Fitting a nanobody to a Klebsiella BapA-like domain

How can a binder cover a greasy patch while also satisfying the polar groups around it? That is the problem posed by this site on a BapA/Bap/LapF family prefix-like domain-containing protein from Klebsiella pneumoniae. Its strands expose valine, leucine and tryptophan, while the neighbouring loops offer charges, a histidine and open backbone. Every structure and outcome here comes from computation, and none from laboratory measurement.

The target sequence is: MKNINITAKDTGVKYTVDGNLVNLNTQSVVVLHIKREDISSFSRQGNDLVLKINDGSTLTLKDFFVNDANGHHSDLVLQDDDSGALWWLEGAGTSDAHYSLISDI

The starting nanobody is: QVQLVESGGGLVQAGGSLRLSCAASGFTVDDYLTAWYRQAPGKEREWVAAILPGSPFTKYADSVKGRFTISRDNAKNTVYLQMNSLKPEDTAVYYCYVRNSGRYWGQGTQVTVSA

Folding the sequences together gives this model.
Amino acid sequence: MKNINITAKDTGVKYTVDGNLVNLNTQSVVVLHIKREDISSFSRQGNDLVLKINDGSTLTLKDFFVNDANGHHSDLVLQDDDSGALWWLEGAGTSDAHYSLISDI
Amino acid sequence: QVQLVESGGGLVQAGGSLRLSCAASGFTVDDYLTAWYRQAPGKEREWVAAILPGSPFTKYADSVKGRFTISRDNAKNTVYLQMNSLKPEDTAVYYCYVRNSGRYWGQGTQVTVSA
Repeated sequence: MKNINITAKDTGVKYTVDGNLVNLNTQSVVVLHIKREDISSFSRQGNDLVLKINDGSTLTLKDFFVNDANGHHSDLVLQDDDSGALWWLEGAGTSDAHYSLISDI
Repeated sequence: QVQLVESGGGLVQAGGSLRLSCAASGFTVDDYLTAWYRQAPGKEREWVAAILPGSPFTKYADSVKGRFTISRDNAKNTVYLQMNSLKPEDTAVYYCYVRNSGRYWGQGTQVTVSA
């Protein structure tokens, strides 16, 4: 996957990576330039978030569920590049996980 | 229980600035998504800005981008909306919104921008 945008929660530093395995060195907001319908599933594997893409590939966000001192883990946002809509994965790692449109929350 | 109290609204000339405050009680504001909405008379309530939990990640409606800044002060358990370069079309009641186990709205604060 290309153009993965990462914002570190503690510093606000932004960077971009490409690949199918992303090591999160600190709690981060991860923005993927992909539509919700192009992700077939997501699951928690230990501390990692694993996304299965409709093209048969996977994306692993390592340490996504590692908490900071305040009990916050990382966040996933999907950006629809056609509309600019941002979908936040609310409740990641729980049975209530779902996408919420940030502009309609 | 959960309570949101907005303040800082008022009458200002076009080009002026205002800072809105949303003081929260009954929960820790940094743990939840917080947003500002606004509603002009006869119009639907529209989203203005949001800030994600535990994070400096912010997003803005196109109509306010570059002029408005949402921020959070965890020591005061308060979310702010700094509004610069105000225009008459920014005239509305501004509402603080929090998403936790429920959806919570403040009472609203009136912002009036005169030409």

Residues are numbered sequentially along each chain, without an antibody numbering scheme. Each candidate is made from, and compared with, the best design so far, called the reference. CDR1, CDR2 and CDR3 are the nanobody's binding loops.

The binder's G54, in CDR2, only grazes target K9 and H72. Might the G54H variant be expected to bind more poorly? No; binding should be similar, and the reference stays. The histidine rests against target H72 and binder L52 reaches target I102, but hydrogen bonds from binder D31 to target H72 and from the binder's P53 backbone to target K9 disappear. Gains and losses seem to cancel.

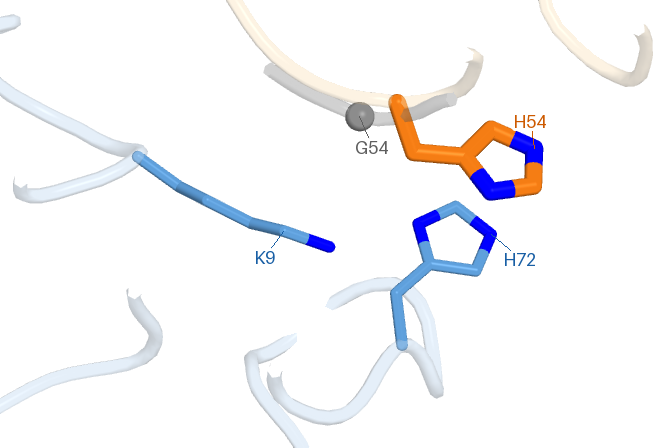
G54H is shown near target K9 and H72, with the old side chain gray, the new one orange and target residues blue. Each close-up shows one of several predicted models, with close polar atoms joined by dashes; the description keeps to bonds found in a majority of the models.

In CDR2, S55 lies against target K9 and F57 covers target V29 and V31. In CDR3, R99 touches target I105 and forms a salt bridge with target E90. What would you expect S55G+F57I+R99G to do to binding? Probably weaken it greatly. No reliable placement of the binder emerges. Each replacement trims a contacting side chain, but their effects cannot be separated.

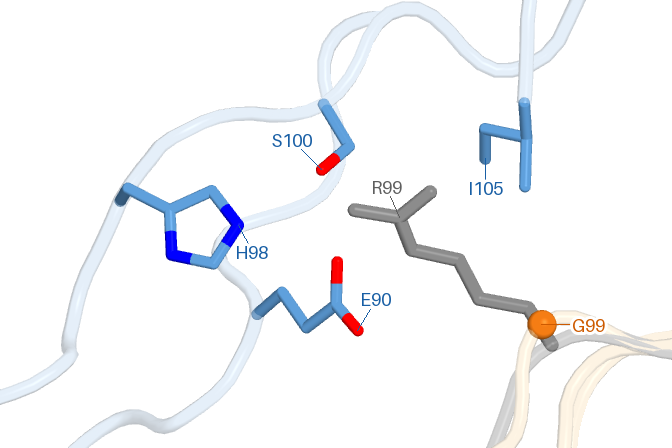
R99G is shown near target E90 and I105, with the variant laid onto the reference's pose.

In which direction does S55E alone shift affinity, given that the serine sits by target K9? Downward; affinity likely drops sharply. Glutamate beside lysine sounds attractive, yet the complex can no longer be modelled with confidence. The longer side chain may not fit, or nearby target D68 may repel it.

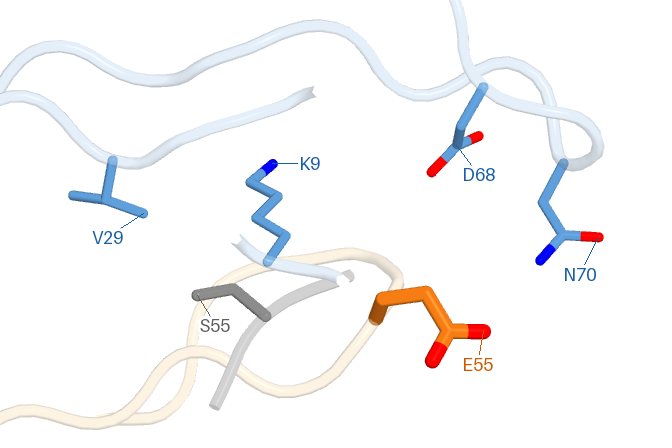
S55E is shown with target K9, V29, D68 and N70.

Binder T34, in CDR1, has no steady target contact, G54 skims target K9 and H72, and P56 leans on target K9. Would T34S+G54R+P56F be a stronger or a weaker binder? Much weaker, the prediction suggests, with no dependable binding position. Arginine near the target's lysine could be unfavourable, though the other replacements may contribute.

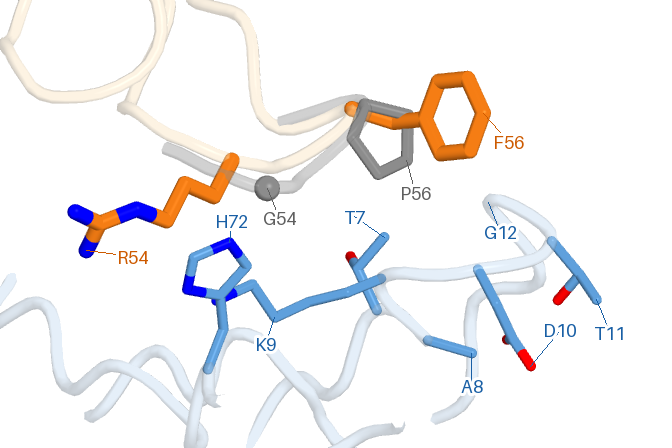
P56F and G54R are shown beside target T7 through G12 and H72.

Might R99Y, replacing the binder arginine that meets target E90 and I105, be expected to bind more poorly? Yes, far poorer binding is expected. The binder's placement becomes uncertain. Tyrosine has neither arginine's positive charge nor its flexibility, and either could matter beside the target's acidic groups.

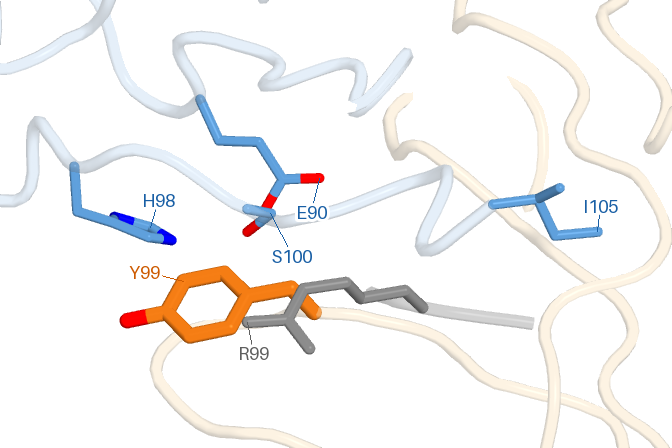
R99Y is shown with target E90, H98, S100 and I105.

Binder D31, in CDR1, hydrogen-bonds to target H72. P53 touches target W88 and bonds through its backbone to target K9, while F57 covers the target's valines. What would you expect from D31E+P53F+F57H? Probably much weaker binding, and no trustworthy complex is found. Losing proline could reshape CDR2, and histidine is a more polar cover for valines, but neither explanation is tested alone.

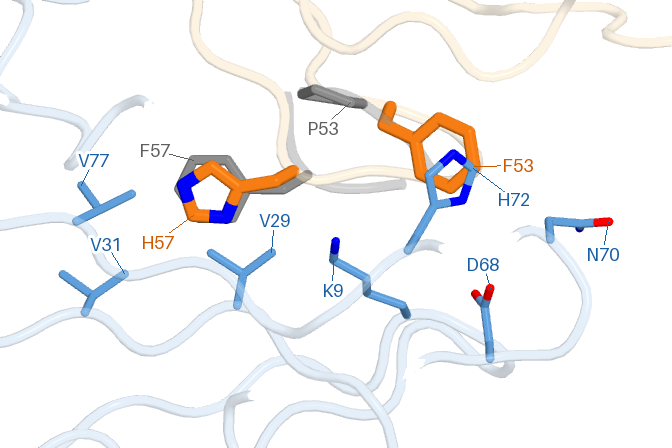
P53F and F57H are shown near target K9, V29, V31 and H72, with the variant laid onto the reference's pose.

P53S+G54D+R99Y alters the binder's proline at target W88 and K9, its glycine near target H72 and its arginine at target E90. Which way does affinity move? Downward; it likely falls a long way, with the binding position unresolved. R99Y does that by itself, so little can be inferred about the CDR2 replacements.

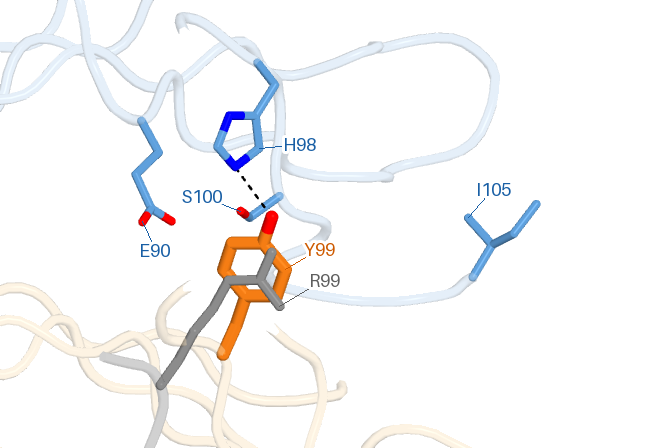
R99Y is shown among target E90, H98, S100 and I105.

Binder K59, in CDR2, rests on target L86. Would the K59T variant bind more strongly or more weakly? Much more strongly, by prediction, and it becomes the reference. Threonine keeps the leucine contact, plausibly suiting it better as a compact, uncharged neighbour.

Contacts also change elsewhere. In the binder's framework, Y37 gains contact with target D104 and a hydrogen bond to its backbone, and R45 reaches target I105. Binder Y97 loosens from that isoleucine, and R99 trades its salt bridge for hydrogen bonds to the backbone of target L101 and I102. That salt bridge therefore seems dispensable.

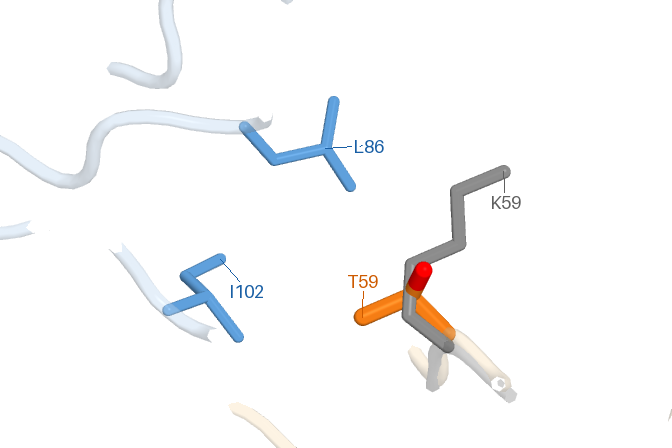
K59T is shown with target L86 and I102.

G54Y+T59K+R99K enlarges the binder's glycine near target H72, restores lysine at target L86 and replaces the arginine holding the target's backbone. Might it be expected to bind more poorly? Yes, far poorer binding is expected. Y54 meets target H72, but K99 only brushes target E90 and S100, and binder D31 and Y37 lose their bonds to target H72 and D104. Undoing K59T may explain much of the decline.

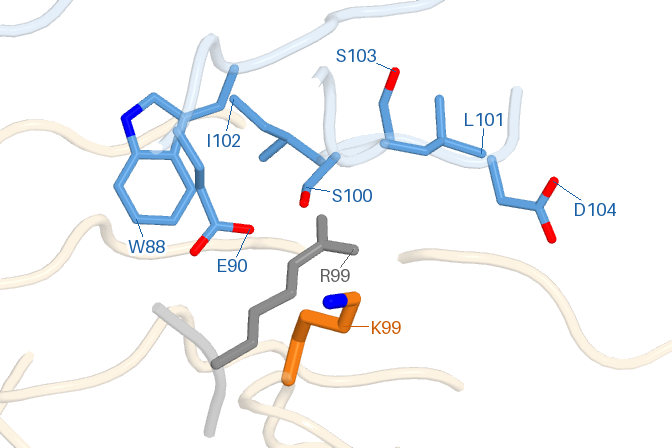
R99K is shown with target W88, E90 and S100 through D104.

Binder L33, in CDR1, now sits against target W88 and I102. What would you expect L33Y to do to binding? Probably weaken it greatly. Tyrosine keeps both partners and binder R99 regains its salt bridge to target E90, but binder Y37 loses its hold on target D104 and I105. In these surroundings, the larger ring seems to disturb how the end of the target chain is held.

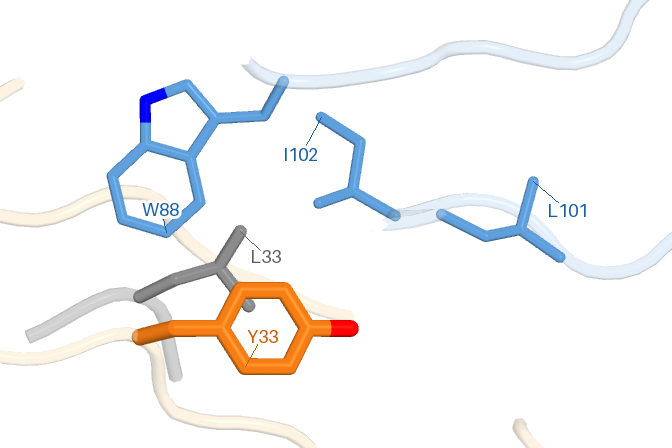
L33Y is shown with target W88, L101 and I102.

Binder G54 and S55 lie near target K9, and N100, in CDR3, touches target W88. In which direction does G54L+S55G+N100Y shift affinity? Downward; a large drop is likely. L54 contacts target K9 and H72, but G55 scarcely reaches the lysine and Y100 finds no steady partner. Framework contacts with target I102 and D104 also go, and these losses may outweigh the gains.

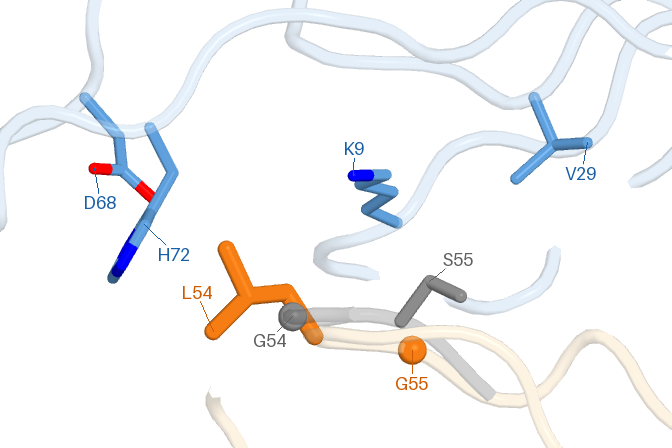
G54L and S55G are shown with target K9, V29, D68 and H72.

Binder L52, in CDR2, touches target V29 and W88. In CDR3, Y97 grazes target D104 and I105, and R99 bonds to the target's backbone. Would L52F+Y97W+R99G be a stronger or a weaker binder? Far weaker, it is predicted. F52 adds contacts with target D75, V77 and I102, and W97 meets target I105. However, glycine cannot make the arginine's bonds, and binder Y37 releases target D104. The extra aromatic surface apparently does not compensate.

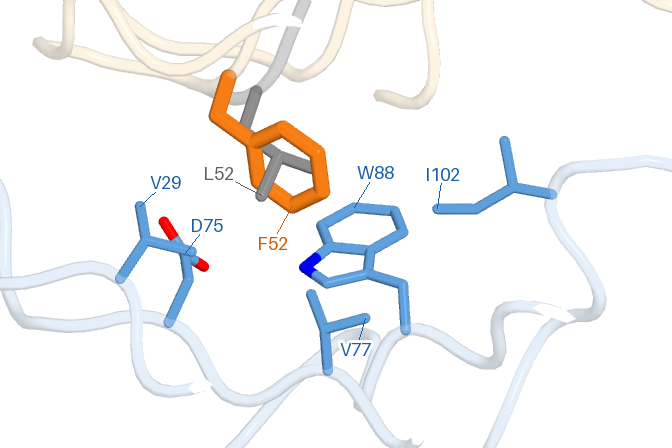
L52F is shown with target V29, D75, V77, W88 and I102.

Binder L33 and N100 both touch target W88, while F57 covers target V29 and V31. Might L33Y+F57Q+N100M be expected to bind more poorly? Yes, much poorer binding is expected, and no convincing arrangement appears. Glutamine is a polar substitute on a greasy patch, although L33Y alone is already costly on this reference.

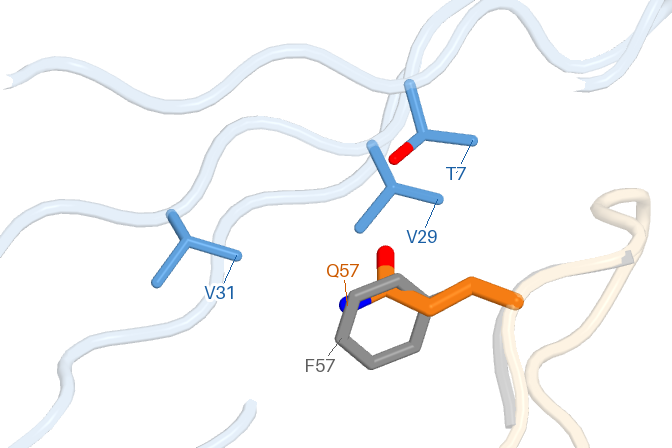
F57Q is shown with target T7, V29 and V31, with the variant laid onto the reference's pose.

D31T+L52Y+N100R replaces the binder's hydrogen-bond partner for target H72 and its leucine and asparagine at target W88. What would you expect this to do to binding? Probably weaken it greatly. The binder has no well-defined position, so contacts cannot explain the result, though crowding around the target's tryptophan is possible.

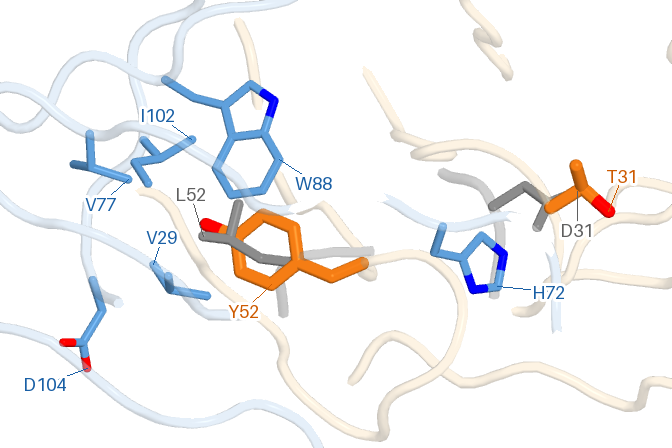
L52Y and D31T are shown with target V29, H72, V77, W88, I102 and D104.

Binder D30, in CDR1, touches target H72, F57 spans the target's valines, and Y97 lies lightly by target D104 and I105. Which way does D30T+F57L+Y97H shift affinity? Downward; it likely drops steeply. T30 keeps its contact, but L57 reaches only target V29 and H97 has no steady partner. Smaller side chains may leave too much of the site uncovered.

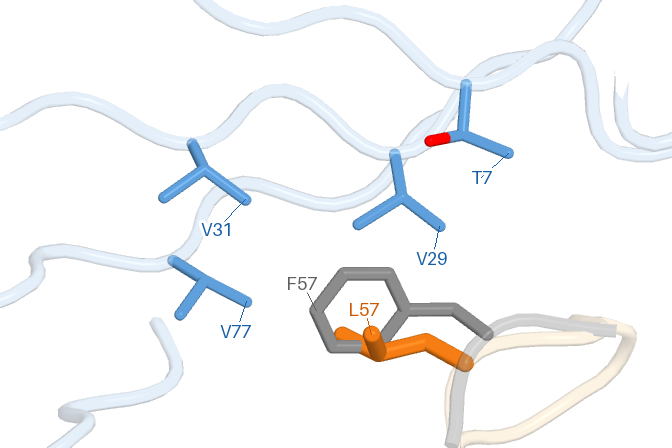
F57L is shown with target T7, V29, V31 and V77.

Binder L33 touches target W88 and I102, P56 leans on target K9, and R99 bonds to the backbone of target L101 and I102. Would L33Y+P56L+R99K bind more strongly or more weakly? More strongly, it is predicted, and this candidate becomes the reference. Y33 now hydrogen-bonds to the backbone of target I102 and reaches target I105, which binder K99 and Y97 also engage, Y97 with a hydrogen bond. L56 lies on target T11 and G12, while binder Y37 lets go of target D104 and I105.

L33Y fares badly alone, so its companions matter. Perhaps lysine frees the backbone for tyrosine to bond with, or perhaps leucine supplies the gain.

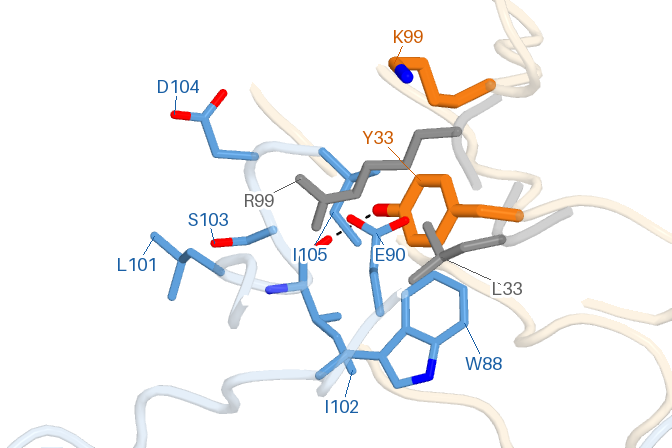
L33Y and R99K are shown with target W88, E90 and L101 through I105.

Binder D31 still hydrogen-bonds to target H72. Might D31N be expected to bind more poorly? No; binding should be similar, and the reference stays. Asparagine keeps the bond, suggesting that a negative charge is unnecessary here.

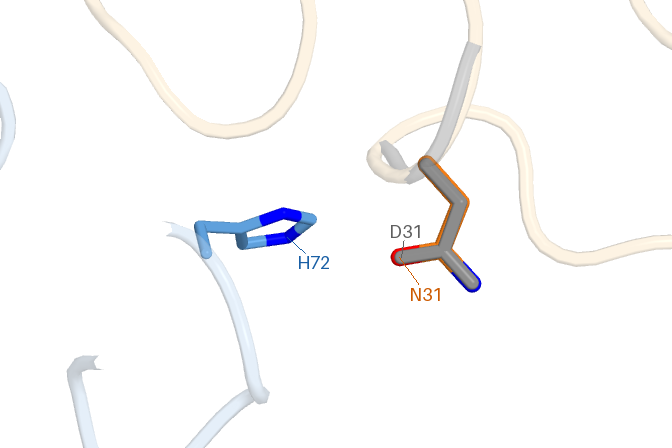
D31N is shown with target H72.

Binder Y33 and Y97 bond to the backbone of target I102 and I105 respectively, and F57 covers target V29 and V31. What would you expect from Y33F+F57D+Y97L? Probably far weaker binding. The binder shifts position. F33 touches target W88 and I102 but has no hydroxyl for the bond, while D57 and L97 lack steady contacts. Losing those bonds and bringing a charge to the valines could both contribute.

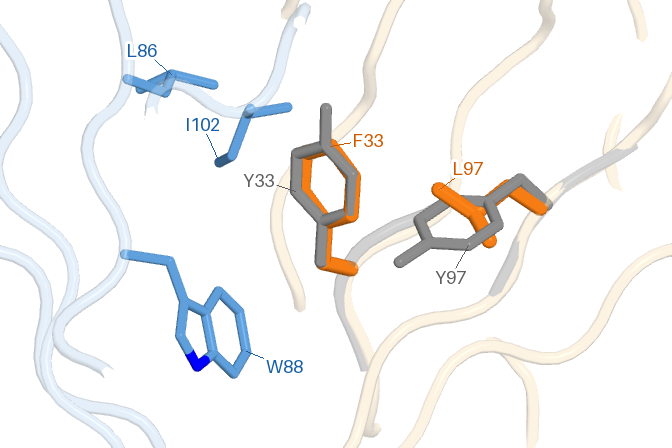
Y33F and Y97L are shown with target L86, W88 and I102, with the old binder laid onto the new pose.

Binder G54 skims target K9 and H72, L56 lies on target T11 and G12, and F57 covers the target's valines. In which direction does G54H+L56M+F57Y shift affinity? Upward; affinity likely rises, making this the reference. H54 hydrogen-bonds to target H72 as binder D31 gives up that role. M56 stretches along target D10, T11 and G12 and forms a backbone-to-backbone bond with target K9. Y57 keeps both valines covered, though binder Y33 leaves target W88. A closer CDR2 fit may explain the gain, but no single replacement can claim it.

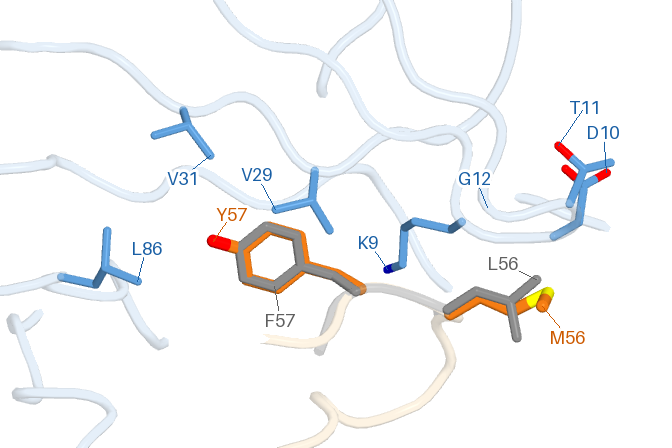
F57Y and L56M are shown with target K9 through G12, V29, V31 and L86.

That candidate is the best overall, with a confidently modelled interface and far stronger predicted binding than the start. It carries L33Y+G54H+P56M+F57Y+K59T+R99K.

Its sequence is: QVQLVESGGGLVQAGGSLRLSCAASGFTVDDYYTAWYRQAPGKEREWVAAILPHSMYTTYADSVKGRFTISRDNAKNTVYLQMNSLKPEDTAVYYCYVKNSGRYWGQGTQVTVSA

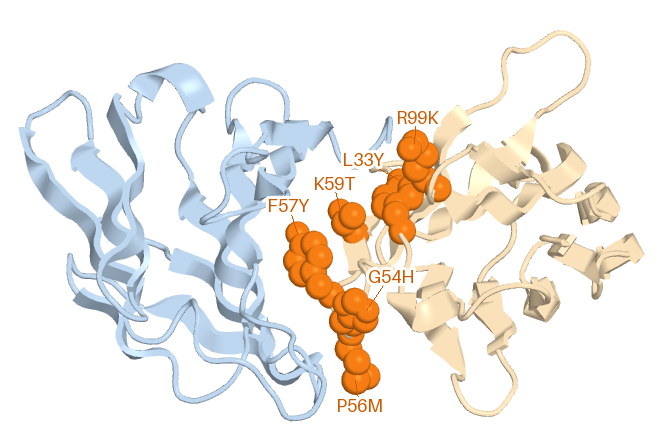
The whole complex is shown with the target pale blue, the binder pale orange and side chains that differ from the start as orange spheres.

What, then, does this target want? On its greasy strands, the predictions favor binder L52 and P53 against target W88, phenylalanine or tyrosine at binder 57 over target V29 and V31, and compact, neutral threonine at binder 59 beside target L86. Along the target's loop from K9 to G12, they favor a small serine at binder 55 and a flexible nonpolar side chain at 56. Target H72 suits a hydrogen-bond partner, from binder 31 or a histidine at 54.

At the target's chain end, they favor tyrosines at binder 33, 37 and 97, bonding to the backbone of target I102, S103 and I105, with a long positive side chain at binder 99. They disfavor glutamate at 55, tyrosine at 99, lysine at 59 and Y33 introduced without its companions. Smaller or strongly polar residues at 57 also look unpromising, although that evidence comes only from combined replacements.